# A nanobody against a Bet v I/major latex protein domain

The starting design is a nanobody that rests all three of its binding loops (CDRs) on the helices and loops of its target, a Bet v I/Major latex protein domain-containing protein from Magnoliidae.

Target sequence: MAAAKGFTLELESPVAPRRLFHASVTDAHNLIPKIMARVVVSGEMIQGNGEVGSVKQFKFTEVIPFKHVSERVDQLDKEKLHYSYSVIEGANVGTKLLSSVYHIKFEPSGTIEEGCSYKLSAEYTPMEGQEVTDEDVQTGKQGALGMVKAVEGYLLANPDVYA

Starting nanobody: QVQLVESGGGLVQAGGSLRLSCAASGFLSFFAEIAWYRQAPGKEREWVAAILTFGGYKRYADSVKGRFTISRDNAKNTVYLQMNSLKPEDTAVYYCNVNNQDPNLELENYWGQGTQVTVSA

The two are predicted to dock like this:
């Protein structure tokens, strides 16, 4: 079995945990195309209604070398604000990667009053004969950071959204 | 607001190489697209290559594939265009362009002043 690689990402946000959770998880398929319109054409729940086993699909503009990514919900705990998902199509799954799995936790911040401690981990398993490089990991980390910072920026600039 | 400064242009013999730099100052979103365009005399400005800050995805015009390489130094907020195997038809003013989207969803588009590349036969 080829070695799996991954990363962790932790940041502190002034956005409250439930607000950030709703924007980046439960309503992400509607929000992301709006805030990332240069990159994402559309988001859709193509299977299920958001529960475990549901599949979200995001379609991309031509700036992305693949047409879409499909994400399956593996864990959704709306009380603890824990979310896990697997990429099942796109983002090198089926070519370079056997699996790409993400875990996200939204907790009260210990440093920012009414803020969120955002914790994400990712795990990449290469296909046989393939290798996950440090560059691949850094690319994934930069993408995950970009996503949460874009959502955070939008919410801070638009205080009534998901209030 | 973003300001862009190109450098590295010049005169070079066919078959030679040049490296262009585009230094960006100001805020770039994590979803900005930084691109090189070129404009030869009497012709429309044409897209050459682009790199997306999200994921580092790169794209090239067919006319430069295999000869030009775009790259980004995130620490310096600088994008490079390495131009190899230059041809006289590569002669143009090369412009750096940034497409950015701020948190209020306003599209921002910035251009540099351009740098001349001249390829002699």
């Amino acid at each position: 079995m080829a070695a799996a690689k991954g990363f962790t990402l932790e940041l502190e946000s002034p956005v409250a945990p439930r607000r950030l959770f709703h924007a980046s998880v439960t309503d992400a398929h509607n929000l992301i195309p709006k805030i990332m319109a240069r990159v994402v054409v559309s988001g859709e729940m193509i299977q299920g209604n958001g529960e475990v086993g549901s599949v979200k699909q995001f379609k991309f503009t031509e700036v992305i070398p693949f047409k879409h990514v499909s994400e399956r919900v593996d864990q959704l705990d709306k009380e603890k604000l824990h979310y896990s998902y697997s990429v099942i199509e796109g983002a090198n799954v089926g070519t370079k990667l056997l699996s790409s799995v993400y875990h996200i936790k939204f907790e009260p911040s210990g440093t920012i009053e009414e803020g969120c401690s955002y914790k994400l981990s990712a795990e990449y398993t290469p296909m046989e004969g393939q290798e996950v490089t440090d560059e691949d990991v850094q690319t994934g980390k930069q993408g995950a950071l970009g996503m949460v910072k874009a959502v955070e920026g939008y919410l801070l600039a638009n205080p009534d959204v998901y209030a | 607001q973003v300001q862009l400064v190109e450098s590295g242009g010049g005169l070079v013999q066919a078959g030679g190489s040049l490296r262009l730099s585009c230094a960006a100052s100001g805020f770039l979103s994590f979803f900005a697209e930084i691109a090189w365009y070129r404009q030869a005399p009497g012709k429309e400005r044409e897209w050459v290559a682009a790199i997306l800050t999200f994921g580092g995805y790169k794209r090239y015009a067919d006319s430069v594939k295999g000869r030009f390489t775009i790259s980004r130094d995130n620490a310096k907020n600088t994008v490079y265009l390495q131009m190899n195997s230059l041809k006289p038809e590569d002669t143009a003013v090369y412009y750096c362009n940034v497409n950015n989207q701020d948190p209020n969803l306003e599209l921002e588009n910035y251009w540099g002043q351009g740098t001349q590349v001249t390829v002699s036969a």

Every structure here, like every gain, loss or neutral effect, is computed rather than measured. Numbering runs sequentially along each chain, without an antibody scheme.

In CDR1, F30 lies against target L145, G146 and K149, and F31 against target M36 and A150. In CDR2, L52, F54, Y57 and R59 cover the target loop from V63 to F66 and reach target V39 and G143. In CDR3, N99 meets target R38, P103 meets target G153, and L105 sits against target K34, I35 and Y154.

## The target's V63 loop and G146 helix

R59->T, in CDR2, is expected to hurt. Arginine lies against target V63, perhaps using a reach that threonine lacks, and the variant has no reliable modelled pose.

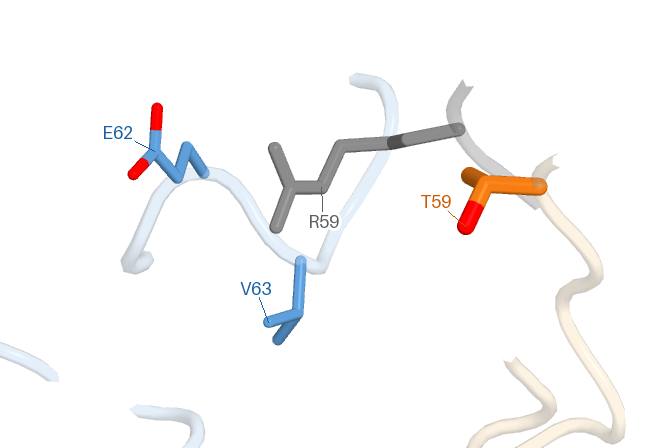
R59->T beside target E62 and V63, with the old side chain in gray, the new one in orange and target residues in blue. Only one of the repeated predictions is pictured each time, with dashes for its possible hydrogen bonds; the description keeps to bonds found in a majority of the models.

F30->I, in CDR1, is a predicted loss. The flat ring covers the target helix around G146, where glycine leaves the backbone accessible. Branched isoleucine may fit there less well, though its contacts cannot be assigned with confidence.

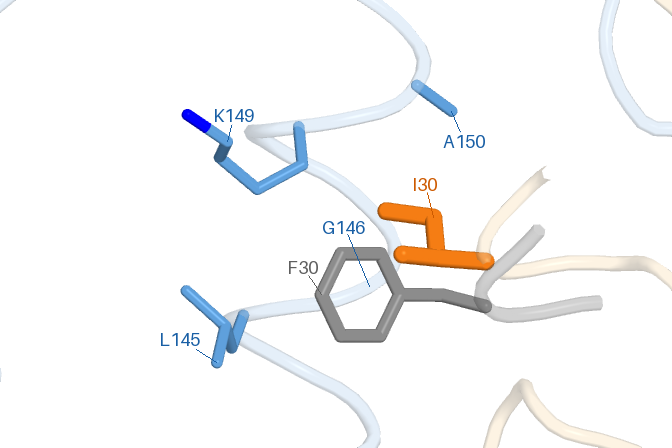
F30->I with target L145, G146, K149 and A150.

With N104->W in CDR3, the nanobody is predicted to bind more weakly. Asparagine only grazes target A157 and N158. Tryptophan may be too bulky for this edge, but without a dependable pose the cause stays open.

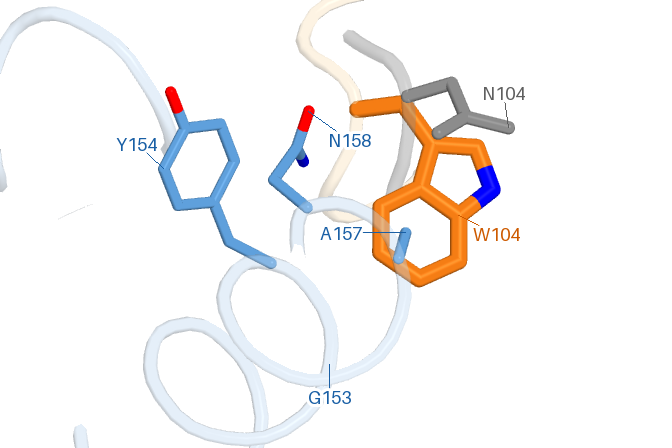
N104->W near target G153, Y154, A157 and N158.

R59->W is predicted to be damaging. A broad ring replaces the flexible chain on target V63, and no clear binding arrangement emerges. Since both a small and a bulky replacement lose, arginine's shape or its charge near target E62 may matter. The starting design remains the current lead.

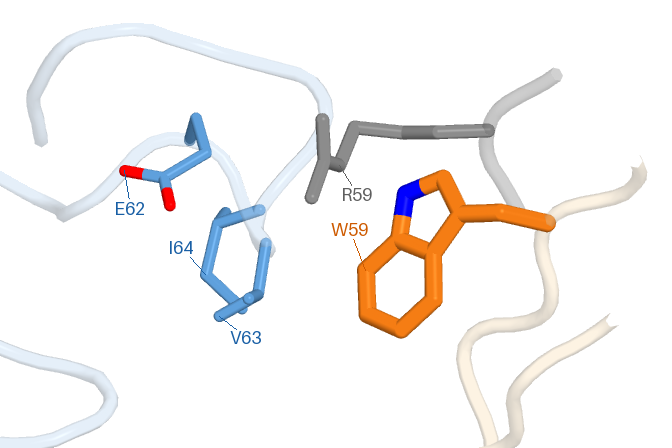
R59->W beside target E62, V63 and I64.

## CDR2 and the surface around target T139 and Q142

G55->L is a predicted gain, and this variant becomes the current lead. Glycine merely brushes target T139, whereas leucine supplies a side chain that rests on target Q142.

CDR3 adjusts too: Q101 gains hydrogen bonds to the backbone of target K34 and A37, L107 meets target R38, and P103 leaves target G153. The benefit may therefore combine local packing with a resettling of the nanobody.

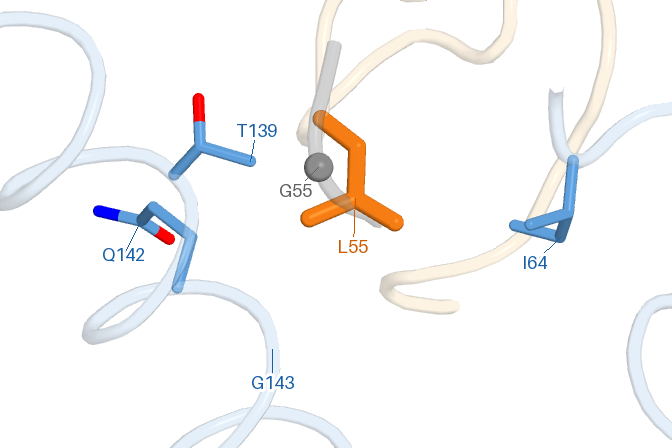
G55->L among target I64, T139, Q142 and G143.

Y57->L is expected to hurt badly. In the current lead, tyrosine spans target I64 and P65 in the loop and T139 in the helix. Leucine yields no trustworthy pose, suggesting that a smaller hydrophobic group cannot bridge these surfaces.

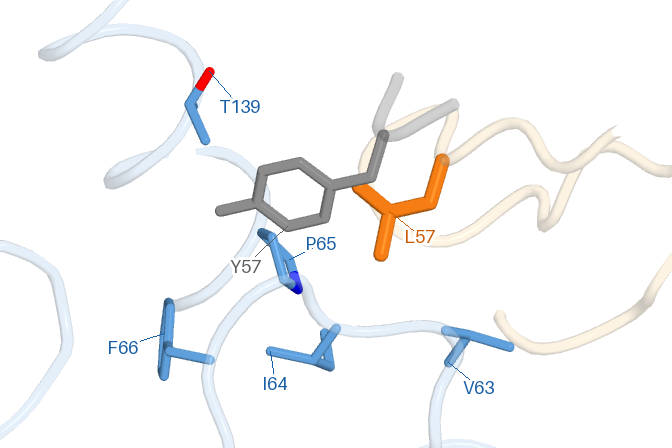
Y57->L with target V63 to F66 and T139.

The F54->R variant is predicted to bind more tightly. With L55 present, the phenylalanine makes only glancing contact with target Q142, while arginine forms a hydrogen bond to it. A long polar donor probably suits the glutamine better than an underused ring. The current lead now carries G55->L and F54->R.

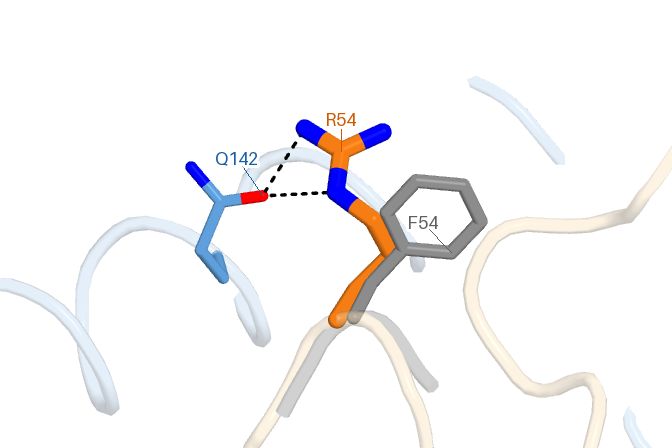
F54->R beside target Q142.

## CDR1 and CDR3 around target G146 and R38

F30->V brings a predicted loss. The ring now covers target Q142, L145 and G146, of which valine keeps only G146, presumably because it is too short. Binder R54 gains packing on target Q142, but binder E33 and Y57 lose their respective contacts with target V63 and T139.

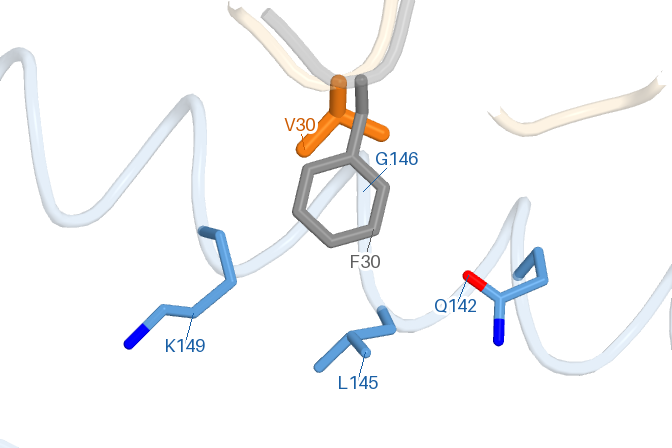
F30->V with target Q142, L145, G146 and K149.

N99->E, in CDR3, is predicted to be tolerated, with essentially no change. Glutamate keeps the packing on target R38 and adds a salt bridge, while binder L107 loses contact with that arginine. This loss, or the cost of removing water from the charges, may cancel the benefit. The mutation is not carried forward.

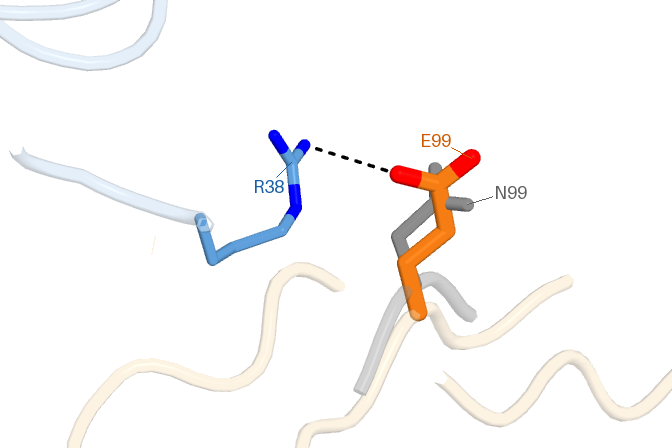
N99->E beside target R38.

F31->Y, in CDR1, is predicted to be severely damaging. Both rings sit against target M36, V39 and G146, and tyrosine adds a hydrogen bond to the backbone of target M147. These contacts do not explain the loss. One possibility is that burying a hydroxyl in this hydrophobic site costs more than the bond returns.

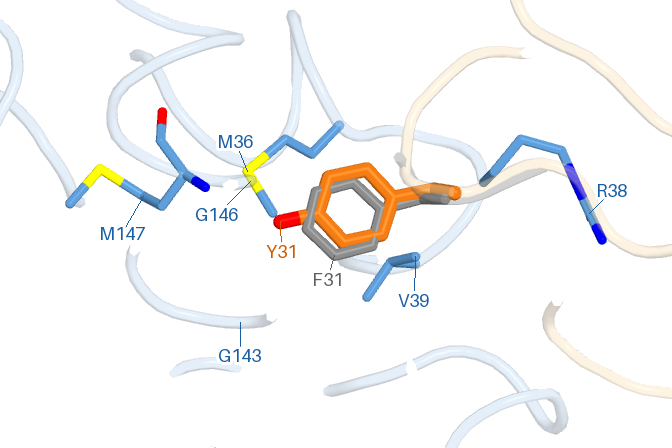
F31->Y among target M36, V39, G146 and M147.

F30->L is expected to hurt. Leucine keeps target G146 and reaches K149, but gives up Q142 and L145. Hydrophobic character alone seems unable to replace the ring's broad face.

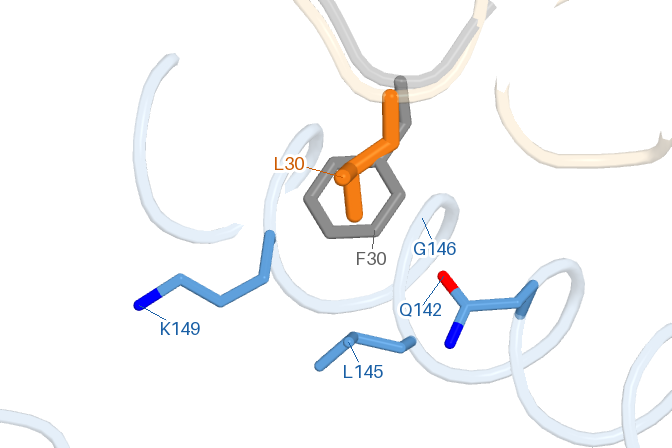
F30->L against target Q142, L145, G146 and K149.

L105->F, in CDR3, is predicted to be advantageous. Phenylalanine retains leucine's contacts with target I35 and Y154, releases K34, and adds A150 and G153. These two small helix residues plausibly leave room for a larger, flatter side chain. The mutation joins G55->L and F54->R in the current lead.

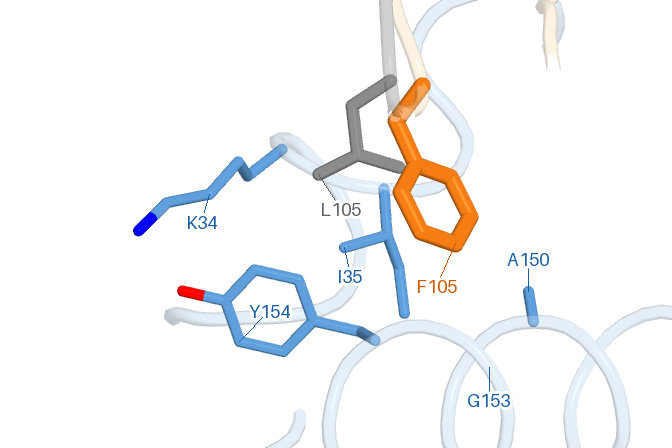
L105->F among target K34, I35, A150, G153 and Y154.

F30->S gives a large predicted loss. Small, polar serine offers little to replace the ring on target Q142, L145 and G146, which may be why the variant cannot be placed reliably.

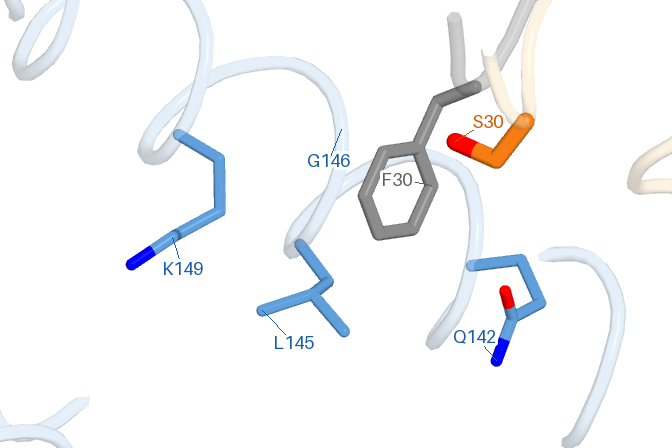
F30->S laid onto the earlier design's pose, with target Q142, L145, G146 and K149.

## The CDR3 flank and the CDR1 and CDR2 contacts

With E108->L in CDR3, the design is predicted to bind more weakly. Neither side chain touches the target consistently, so the effect appears indirect. Binder L55 loses a backbone hydrogen bond to target T139, binder F105 slips off target G153, and binder R59 comes near target R38, bringing two positive charges together.

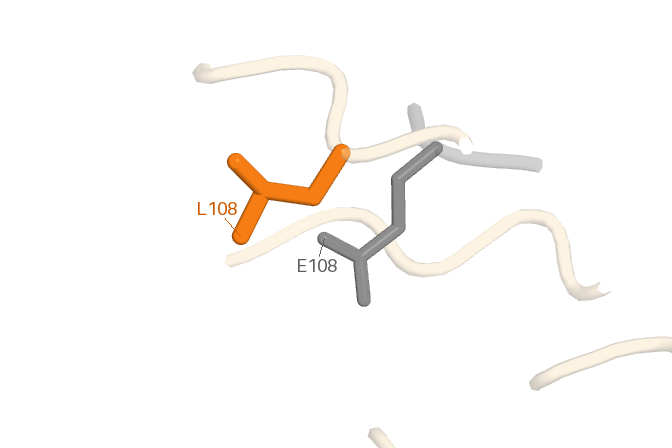
E108->L, with no target residue close enough to be drawn.

F30->V, now in the lead containing F105, is again a predicted loss. Valine holds target G146 but not Q142 or L145, and this time binder L52 loses target V39. The same local deficit in both backgrounds points to reduced helix coverage as the likely cause.

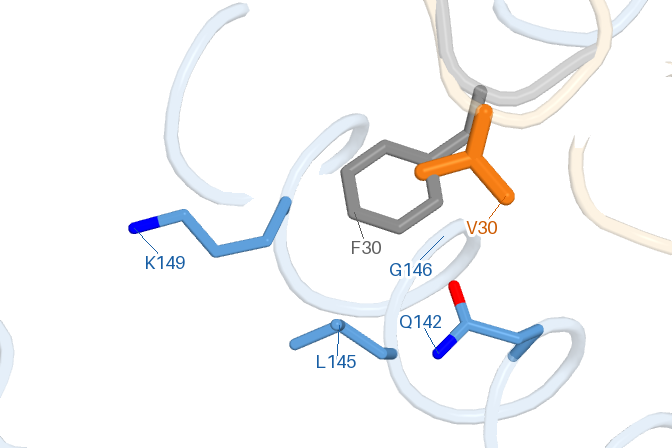
F30->V beside target Q142, L145, G146 and K149.

Y57->S, in CDR2, is expected to hurt greatly. It removes the ring lying across target I64, P65 and T139, and leaves the pose uncertain. As with leucine, the replacement probably cannot span loop and helix.

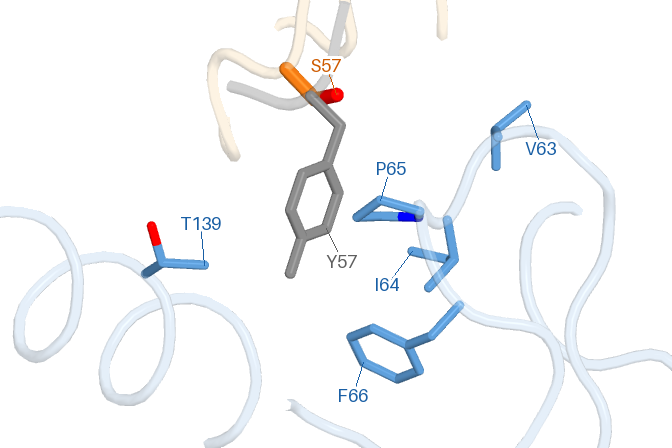
Y57->S near target V63 to F66 and T139.

F31->Y, repeated with F105 present, remains a heavy predicted loss. Packing on target M36, V39 and G146 persists, tyrosine forms hydrogen bonds to the backbone of target G143 and M147, and binder L107 gains target A37. Again the contacts leave the result unexplained, although a poorly accommodated hydroxyl would fit both variants.

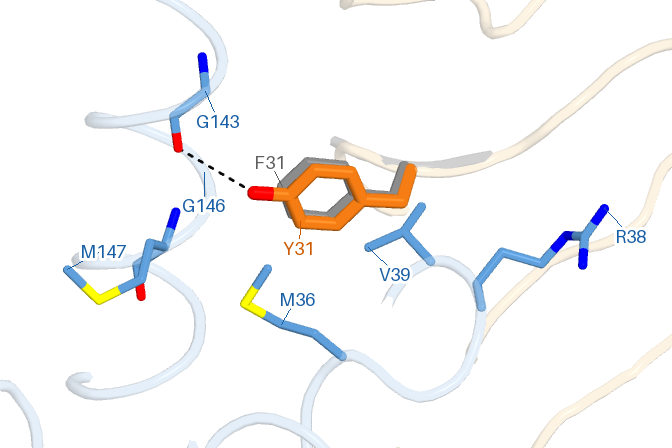
F31->Y with target M36, V39, G143, G146 and M147.

## The whole interface

The best design overall carries G55->L, F54->R and L105->F. It is predicted to bind much more tightly than the starting nanobody, and its interface is modelled with confidence.

Final sequence: QVQLVESGGGLVQAGGSLRLSCAASGFLSFFAEIAWYRQAPGKEREWVAAILTRLGYKRYADSVKGRFTISRDNAKNTVYLQMNSLKPEDTAVYYCNVNNQDPNFELENYWGQGTQVTVSA

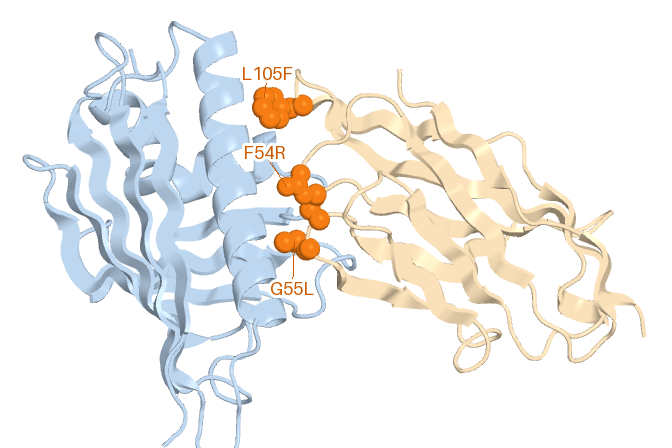
The final complex, with the target in pale blue, the binder in pale orange and side chains that differ from the start as orange spheres.

The predictions favor aromatic side chains at four binder positions: F30 along the target helix at G146, F31 against target M36 and V39, Y57 across target I64, P65 and T139, and F105 between target I35 and Y154. Around target Q142, they favor leucine for packing at binder position 55 and arginine for hydrogen bonding at 54. Binder R59 is best retained beside target E62 and V63, while binder position 99 accepts asparagine or glutamate against target R38.

They disfavor smaller, nonaromatic residues at binder positions 30 and 57, an added hydroxyl at 31, threonine or tryptophan at 59, tryptophan at 104, and leucine at 108. An extra hydrogen bond or salt bridge does not ensure a predicted gain, and the favored designs keep their well-seated rings while improving the contacts around them.